Student: The target is an Hpt domain-containing protein from Chitinibacteraceae: MTTTSDLTAELQQELHDIERMFAELTQAVGMDMQDELLALFFPTQDECLNGLEQAISENNVEQIVGFAHKLKGAAGQLGGTRMATHCKRIEMAVKLKDMPTVMTEFAALQLLGQKISEQLRVV

The starting minibinder is: SRRRRRRELLRIVLRFRPAFNSVKDNNGDEFVRLVEDAVKDHGLDDDEIDEFLELLLKIGKLLGEIDEVLRVIERILEERRR

Predicted complex (target, then binder):
């Protein structure tokens, strides 16, 4: 079972993996593109999290799958494998009509996305 | 300057990444069209097109894109070198 200390560890490992990907990108292309990546990512995260919330409230299976799939790809490309895993679990659960699991995974995804935004989004 | 143009090209590359979904949906012809649209929309010359594709490949490998996506990009590069 996930505890409070497990959620903190999940966030810290996710942040570490995202920041490692930024460092590797800088090495690969010869310049720091972190701001550009985040500027593309956060509007997508906002769209998908808002879209998921609405689609779940409407029990709209097609839109749940669509937004989860979109965020899964975007998070994975940022190095955010834990966000991507939550998205994958949402996709799998909604296809099985397991709405309790959809809601549990969405809550975890939403919290993780909020914490990532607090740490990395420039306001 | 050359560094500003390279940064600008990298921004185009990063914005283009959602087009990879067309390859994942097994629609490589649409991916080619999306590449052509990006070239036209941003006025890329031949050298910039090659750099764009090579950056797509490099960044795709770094970001863990599936082998199918990488192979489509490699095929486009090979066709351009003929």
């Amino acid at each position: 079972m996930t505890t409070t200390s497990d959620l903190t560890a999940e966030l810290q490992q996710e942040l570490h993996d995202i920041e490692r990907m930024f460092a590797e990108l800088t090495q690969a292309v010869g310049m720091d593109m972190q701001d550009e990546l985040l500027a593309l990512f956060f509007p997508t995260q906002d769209e998908c999290l808002n879209g998921l919330e609405q689609a779940i409230s409407e029990n709209n299976v097609e839109q749940i799958v669509g937004f989860a799939h979109k965020l899964k790809g975007a998070a994975g490309q940022l190095g955010g494998t834990r966000m991507a895993t939550h998205c994958k679990r949402i996709e799998m659960a909604v296809k099985l009509k397991d709405m309790p699991t959809v809601m549990t995974e969405f809550a975890a995804l939403q919290l993780l996305g909020q914490k990532i935004s607090e740490q990395l989004r420039v306001v | 300057s050359r560094r500003r143009r390279r940064r600008e090209l990298l921004r185009i590359v990063l914005r283009f990444r959602p087009a990879f979904n067309s390859v994942k949906d097994n629609n490589g012809d649409e991916f080619v069209r999306l590449v052509e649209d990006a070239v036209k929309d941003h006025g890329l010359d031949d050298d910039e097109i090659d750099e764009f594709l090579e950056l797509l490949l490099k960044i795709g490998k770094l970001l863990g894109e599936i082998d199918e996506v990488l192979r489509v990009i490699e095929r486009i590069l090979e066709e351009r070198r003929r």

Tutor: All structures and outcomes here come from computation, not experiment.

Student: Is the binder edit L55I predicted to be favourable or unfavourable for binding?

Tutor: Unfavourable. L55, in helix 3, packs against the target's V29, but with isoleucine there is no reliable pose. Branching next to the backbone may suit this helical position poorly. The starting design remains the baseline.

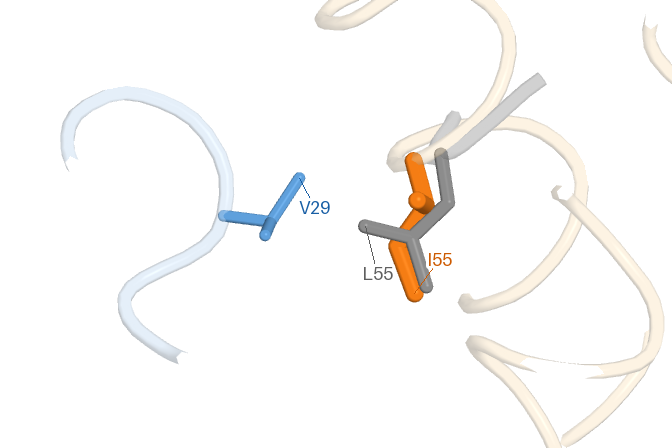
L55I beside the target's V29, with the old side chain gray, the new one orange and target residues blue. Dashes in these pictures mark polar contacts in a single prediction; a bond that most other predictions lack is treated as absent in the text.

Student: Suppose I say S22G would impair recognition of the target. True?

Tutor: Not true; predicted recognition improves. Neither residue at this helix 1 position keeps a steady target contact, but the binder's F20 now rests against the target's L37, L40 and A74. Glycine's flexibility may let the helix end settle differently. S22G enters the baseline.

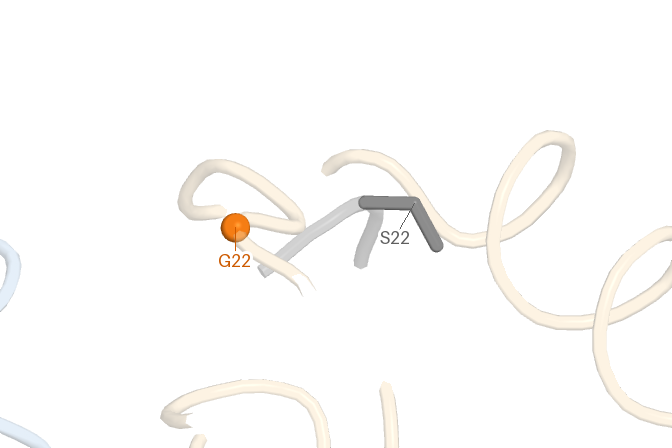
S22G, with the old binder laid onto the new pose and no target residue near enough to draw.

Student: Is modelled binding worse or better with L55V?

Tutor: Worse, so L55 stays. Leucine and valine both only graze the target's V29 here, yet the binder's F20 loses its new packing. Valine branches at the same point as isoleucine, which suggests that leucine's shape helps support the binder's helices.

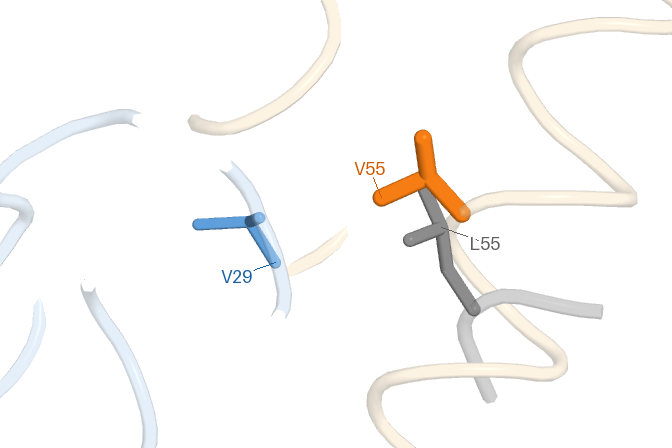
L55V beside the target's V29.

Student: Does P18H undermine what the baseline already does well?

Tutor: No, it builds on it, with a large predicted gain. The proline in helix 1 has no lasting target contact. Histidine packs against the target's L40, T44 and A74, and hydrogen-bonds to T44 and the L40 backbone. The binder's L14 also reaches target L37, and its N21 meets target G73, while F20 gives up its packing. A ring with polar nitrogens seems well suited to this partly greasy, partly polar patch, and removing proline may also relax the helix. P18H is carried forward.

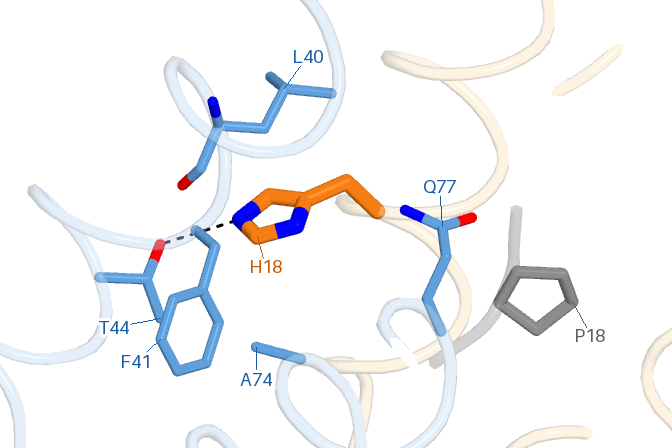
P18H among the target's L40, F41, T44, A74 and Q77, with the old binder laid onto the new pose.

Student: Relative to the baseline, would L10S be expected to raise or lower binding?

Tutor: Lower it, most likely. L10, in helix 1, lies against the target's V29, M31 and M33. Serine keeps only M33, and the binder's R17 loses its hydrogen bond to target Q77. Serine is probably too small and polar for this hydrophobic patch, so leucine stays.

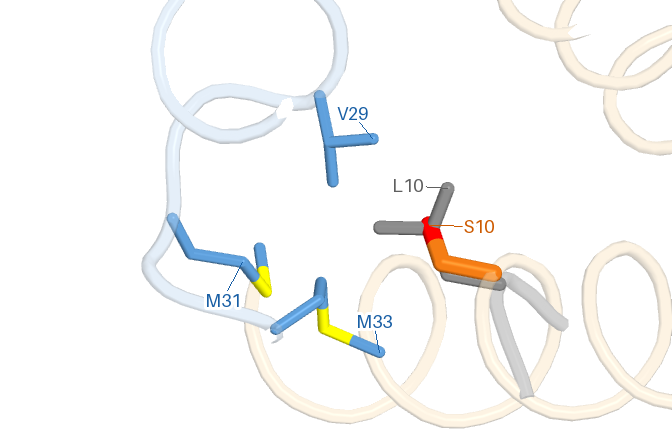
L10S beside the target's V29, M31 and M33.

Student: Consider R17N. Does it raise, lower or preserve predicted binding?

Tutor: Preserves it. R17, in helix 1, hydrogen-bonds to the target's Q77, which the shorter asparagine hardly reaches. The backbone of binder H18 bonds to Q77 instead, perhaps compensating. The baseline keeps R17.

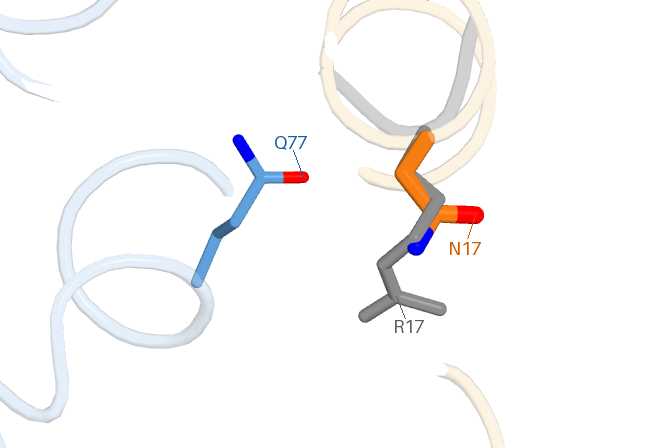
R17N beside the target's Q77.

Student: Does V23D look favourable or unfavourable for binding?

Tutor: Favourable, in the predictions. V23, in the loop after helix 1, makes a backbone hydrogen bond to the target's H69, whereas aspartate only brushes it. The binder's K24 gains packing on target V65, and its N21 leaves target G73. These shifts don't clearly explain the gain, though aspartate often suits loops. V23D joins S22G and P18H in the baseline.

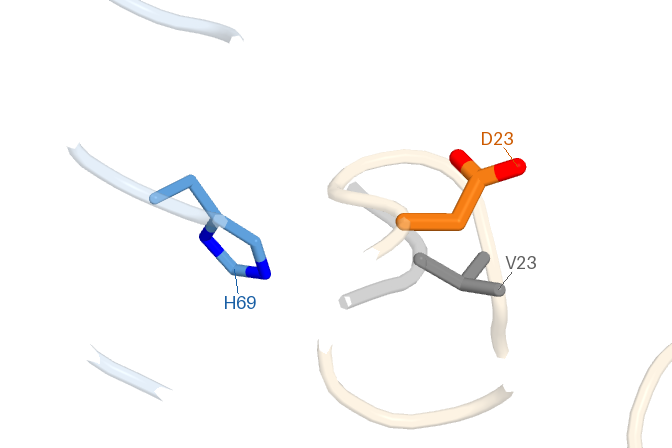
V23D beside the target's H69.

Student: Is it true that I59V would impair recognition?

Tutor: Not true; predicted recognition stays steady. I59, in helix 3, sits against the target's L25 and V29, which the smaller valine scarcely meets. Meanwhile the binder's R3 gains a hydrogen bond to the backbone of target G30. Looser packing seems tolerable here, but the baseline keeps I59.

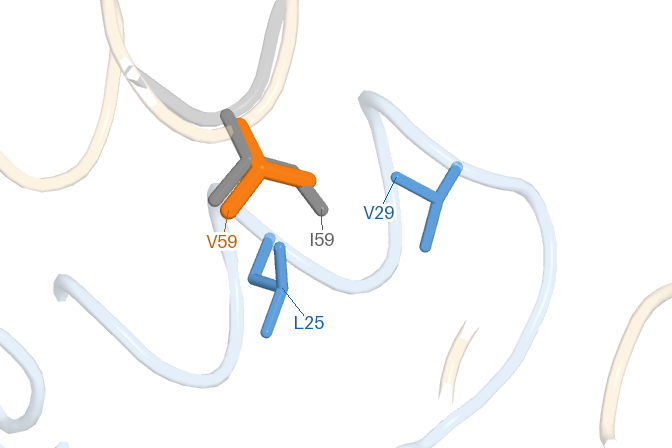
I59V beside the target's L25 and V29.

Student: Is computed binding worse or better with R6K?

Tutor: Neither; essentially unchanged. At this helix 1 position, both residues hydrogen-bond to the backbone of the target's V29 and lean on its M31. A long chain ending in a donor appears sufficient. R6 stays.

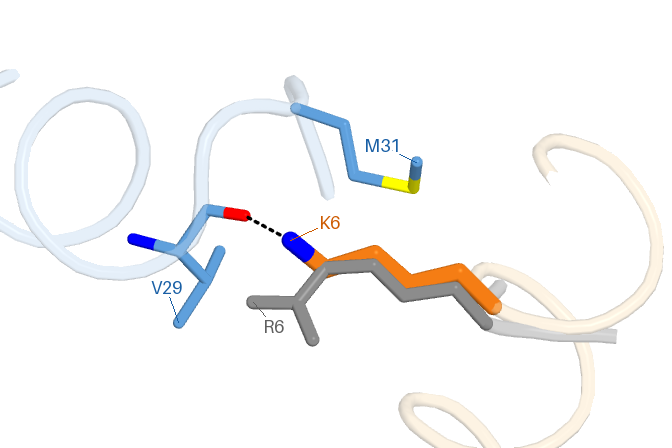
R6K beside the target's V29 and M31.

Student: Does K24P undermine the baseline's predicted hold on the target?

Tutor: No, it keeps pace. The binder's loop residue K24 forms a salt bridge with the target's E62 and packs on its V65 and H69. Proline retains only H69. The lost contacts may be worth little, or a stiffer loop may offset them. The candidate is not adopted.

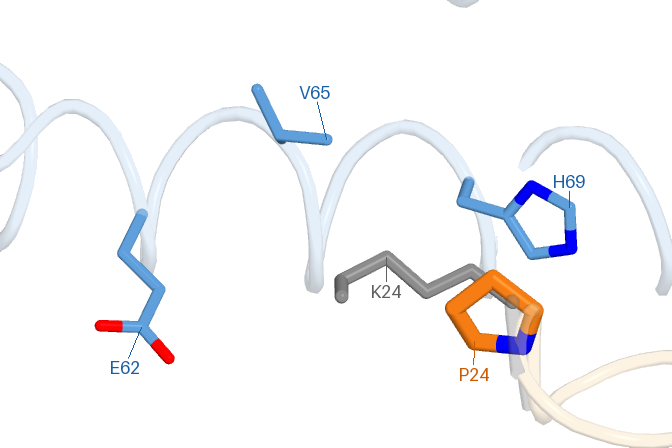
K24P beside the target's E62, V65 and H69.

Student: Would R11K be expected to raise or lower binding?

Tutor: Neither; it would likely leave binding unchanged. R11, in helix 1, packs on the target's E36 and forms a salt bridge with it. Lysine keeps only the packing, so this charge pair looks dispensable. The baseline retains R11.

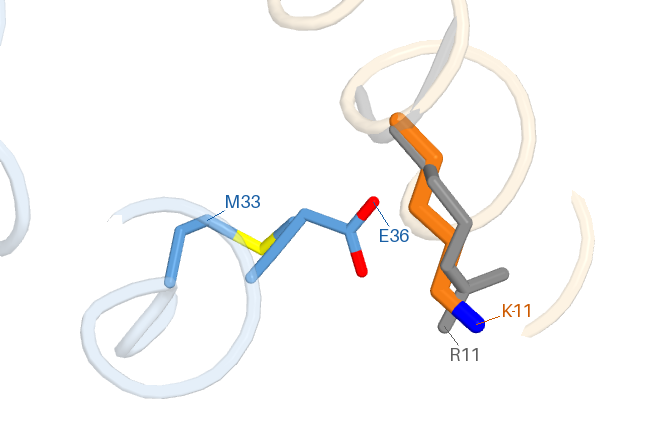
R11K beside the target's M33 and E36.

Student: Consider L14I. Is modelled binding raised, lowered or preserved?

Tutor: Preserved. Both side chains pack from helix 1 against the target's M33 and L37, and I14 adds a backbone hydrogen bond to target Q77 without evident benefit. Either hydrophobic shape seems to fit. L14 stays.

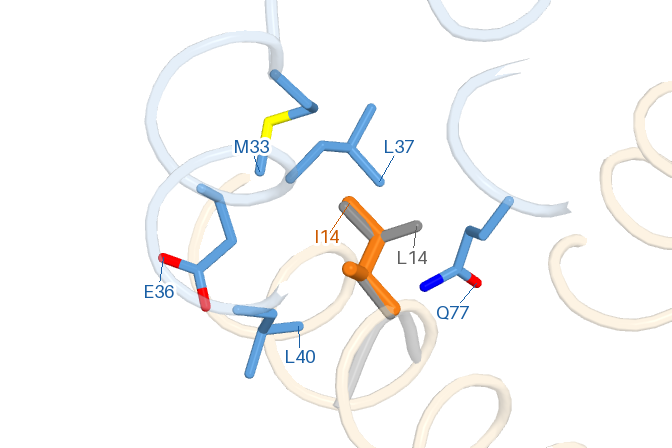
L14I among the target's M33, E36, L37, L40 and Q77.

Student: Is L63I predicted to be favourable or unfavourable?

Tutor: Neither; it looks neutral. Like leucine, isoleucine reaches from helix 3 to the target's M21 and Q77. This position apparently accepts branching that position 55 does not. The baseline is unchanged.

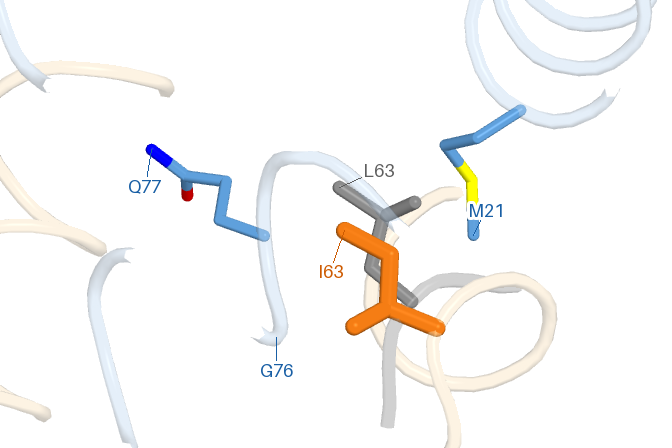
L63I beside the target's M21, G76 and Q77.

Student: L10I would impair recognition of the target. True?

Tutor: Not true; modelled recognition holds steady. Isoleucine covers the target's V29, M31 and M33 as leucine does, and the backbone of binder L14 gains a hydrogen bond to target Q77. Hydrophobic bulk seems to matter more than exact shape. L10 remains.

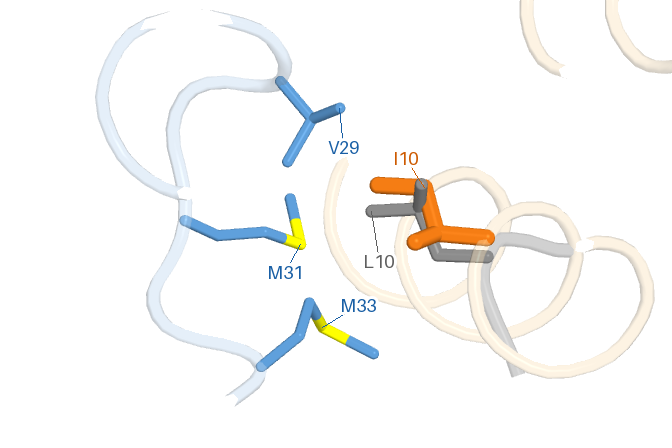
L10I beside the target's V29, M31 and M33.

Student: Is predicted binding worse or better with R3Q?

Tutor: Neither; about the same. Near the start of helix 1, arginine and glutamine both merely skim the target's M31, so the charge probably contributes little. The backbone bond from binder L14 to target Q77 appears again, and the baseline keeps R3.

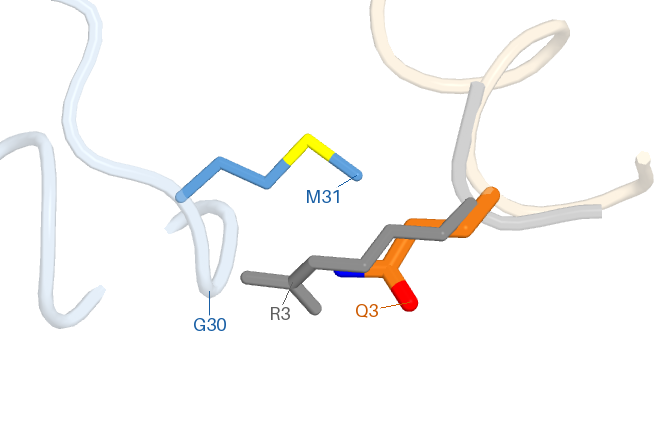
R3Q beside the target's G30 and M31.

Student: Does L10K undermine what the baseline does well?

Tutor: Yes, it is predicted to undermine it. Lysine still reaches the target's V29, M31 and M33, but the binder's R6 loses its hydrogen bond to the V29 backbone and its packing on M31. A charge on this greasy patch may be costly and may push the nearby arginine away. The edit is dropped.

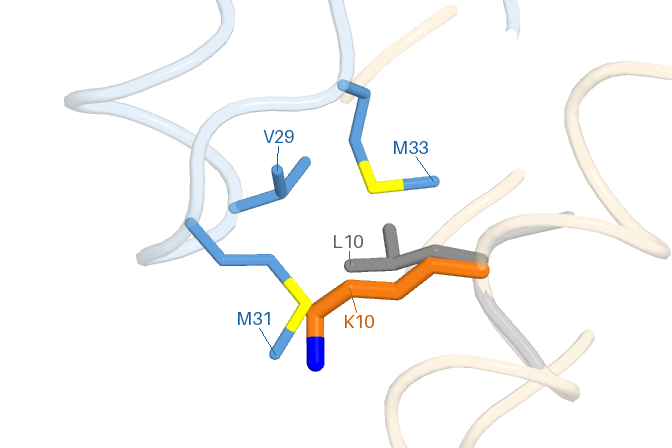
L10K beside the target's V29, M31 and M33.

Student: Which design comes out best overall?

Tutor: The one carrying P18H/S22G/V23D, which has a confident modelled interface and is predicted to bind far better than the start: SRRRRRRELLRIVLRFRHAFNGDKDNNGDEFVRLVEDAVKDHGLDDDEIDEFLELLLKIGKLLGEIDEVLRVIERILEERRR

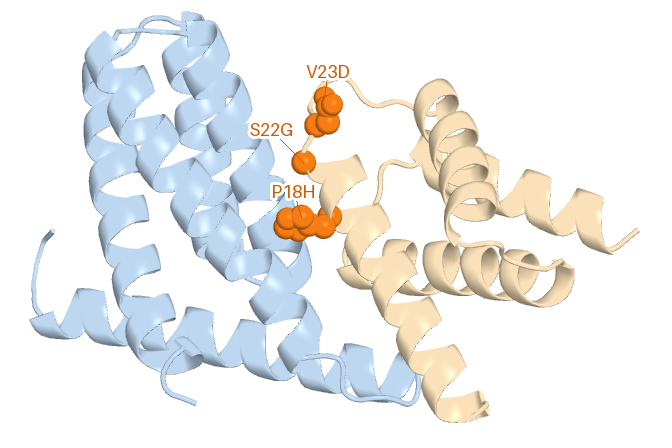
The final complex, with the target pale blue, the binder pale orange and the side chains that differ from the start as orange spheres.

Student: What does this target want from a binder?

Tutor: The predictions favor hydrophobic side chains along helices 1 and 3, together with histidine at binder position 18, packing and hydrogen-bonding around the target's L40, T44 and A74. Leucine or isoleucine suits binder position 10 against target V29, M31 and M33, position 14 against M33 and L37, and position 63 against M21 and Q77. Binder position 59 takes isoleucine or valine, and position 6 takes arginine or lysine to reach the target's V29 backbone.

Around the end of the binder's helix 1, glycine at 22 and aspartate at 23 are favored, probably for indirect reasons. The salt bridges from binder positions 11 and 24 each look optional. The things to avoid are proline at 18, small polar or positively charged residues at 10, and isoleucine or valine in place of leucine at 55.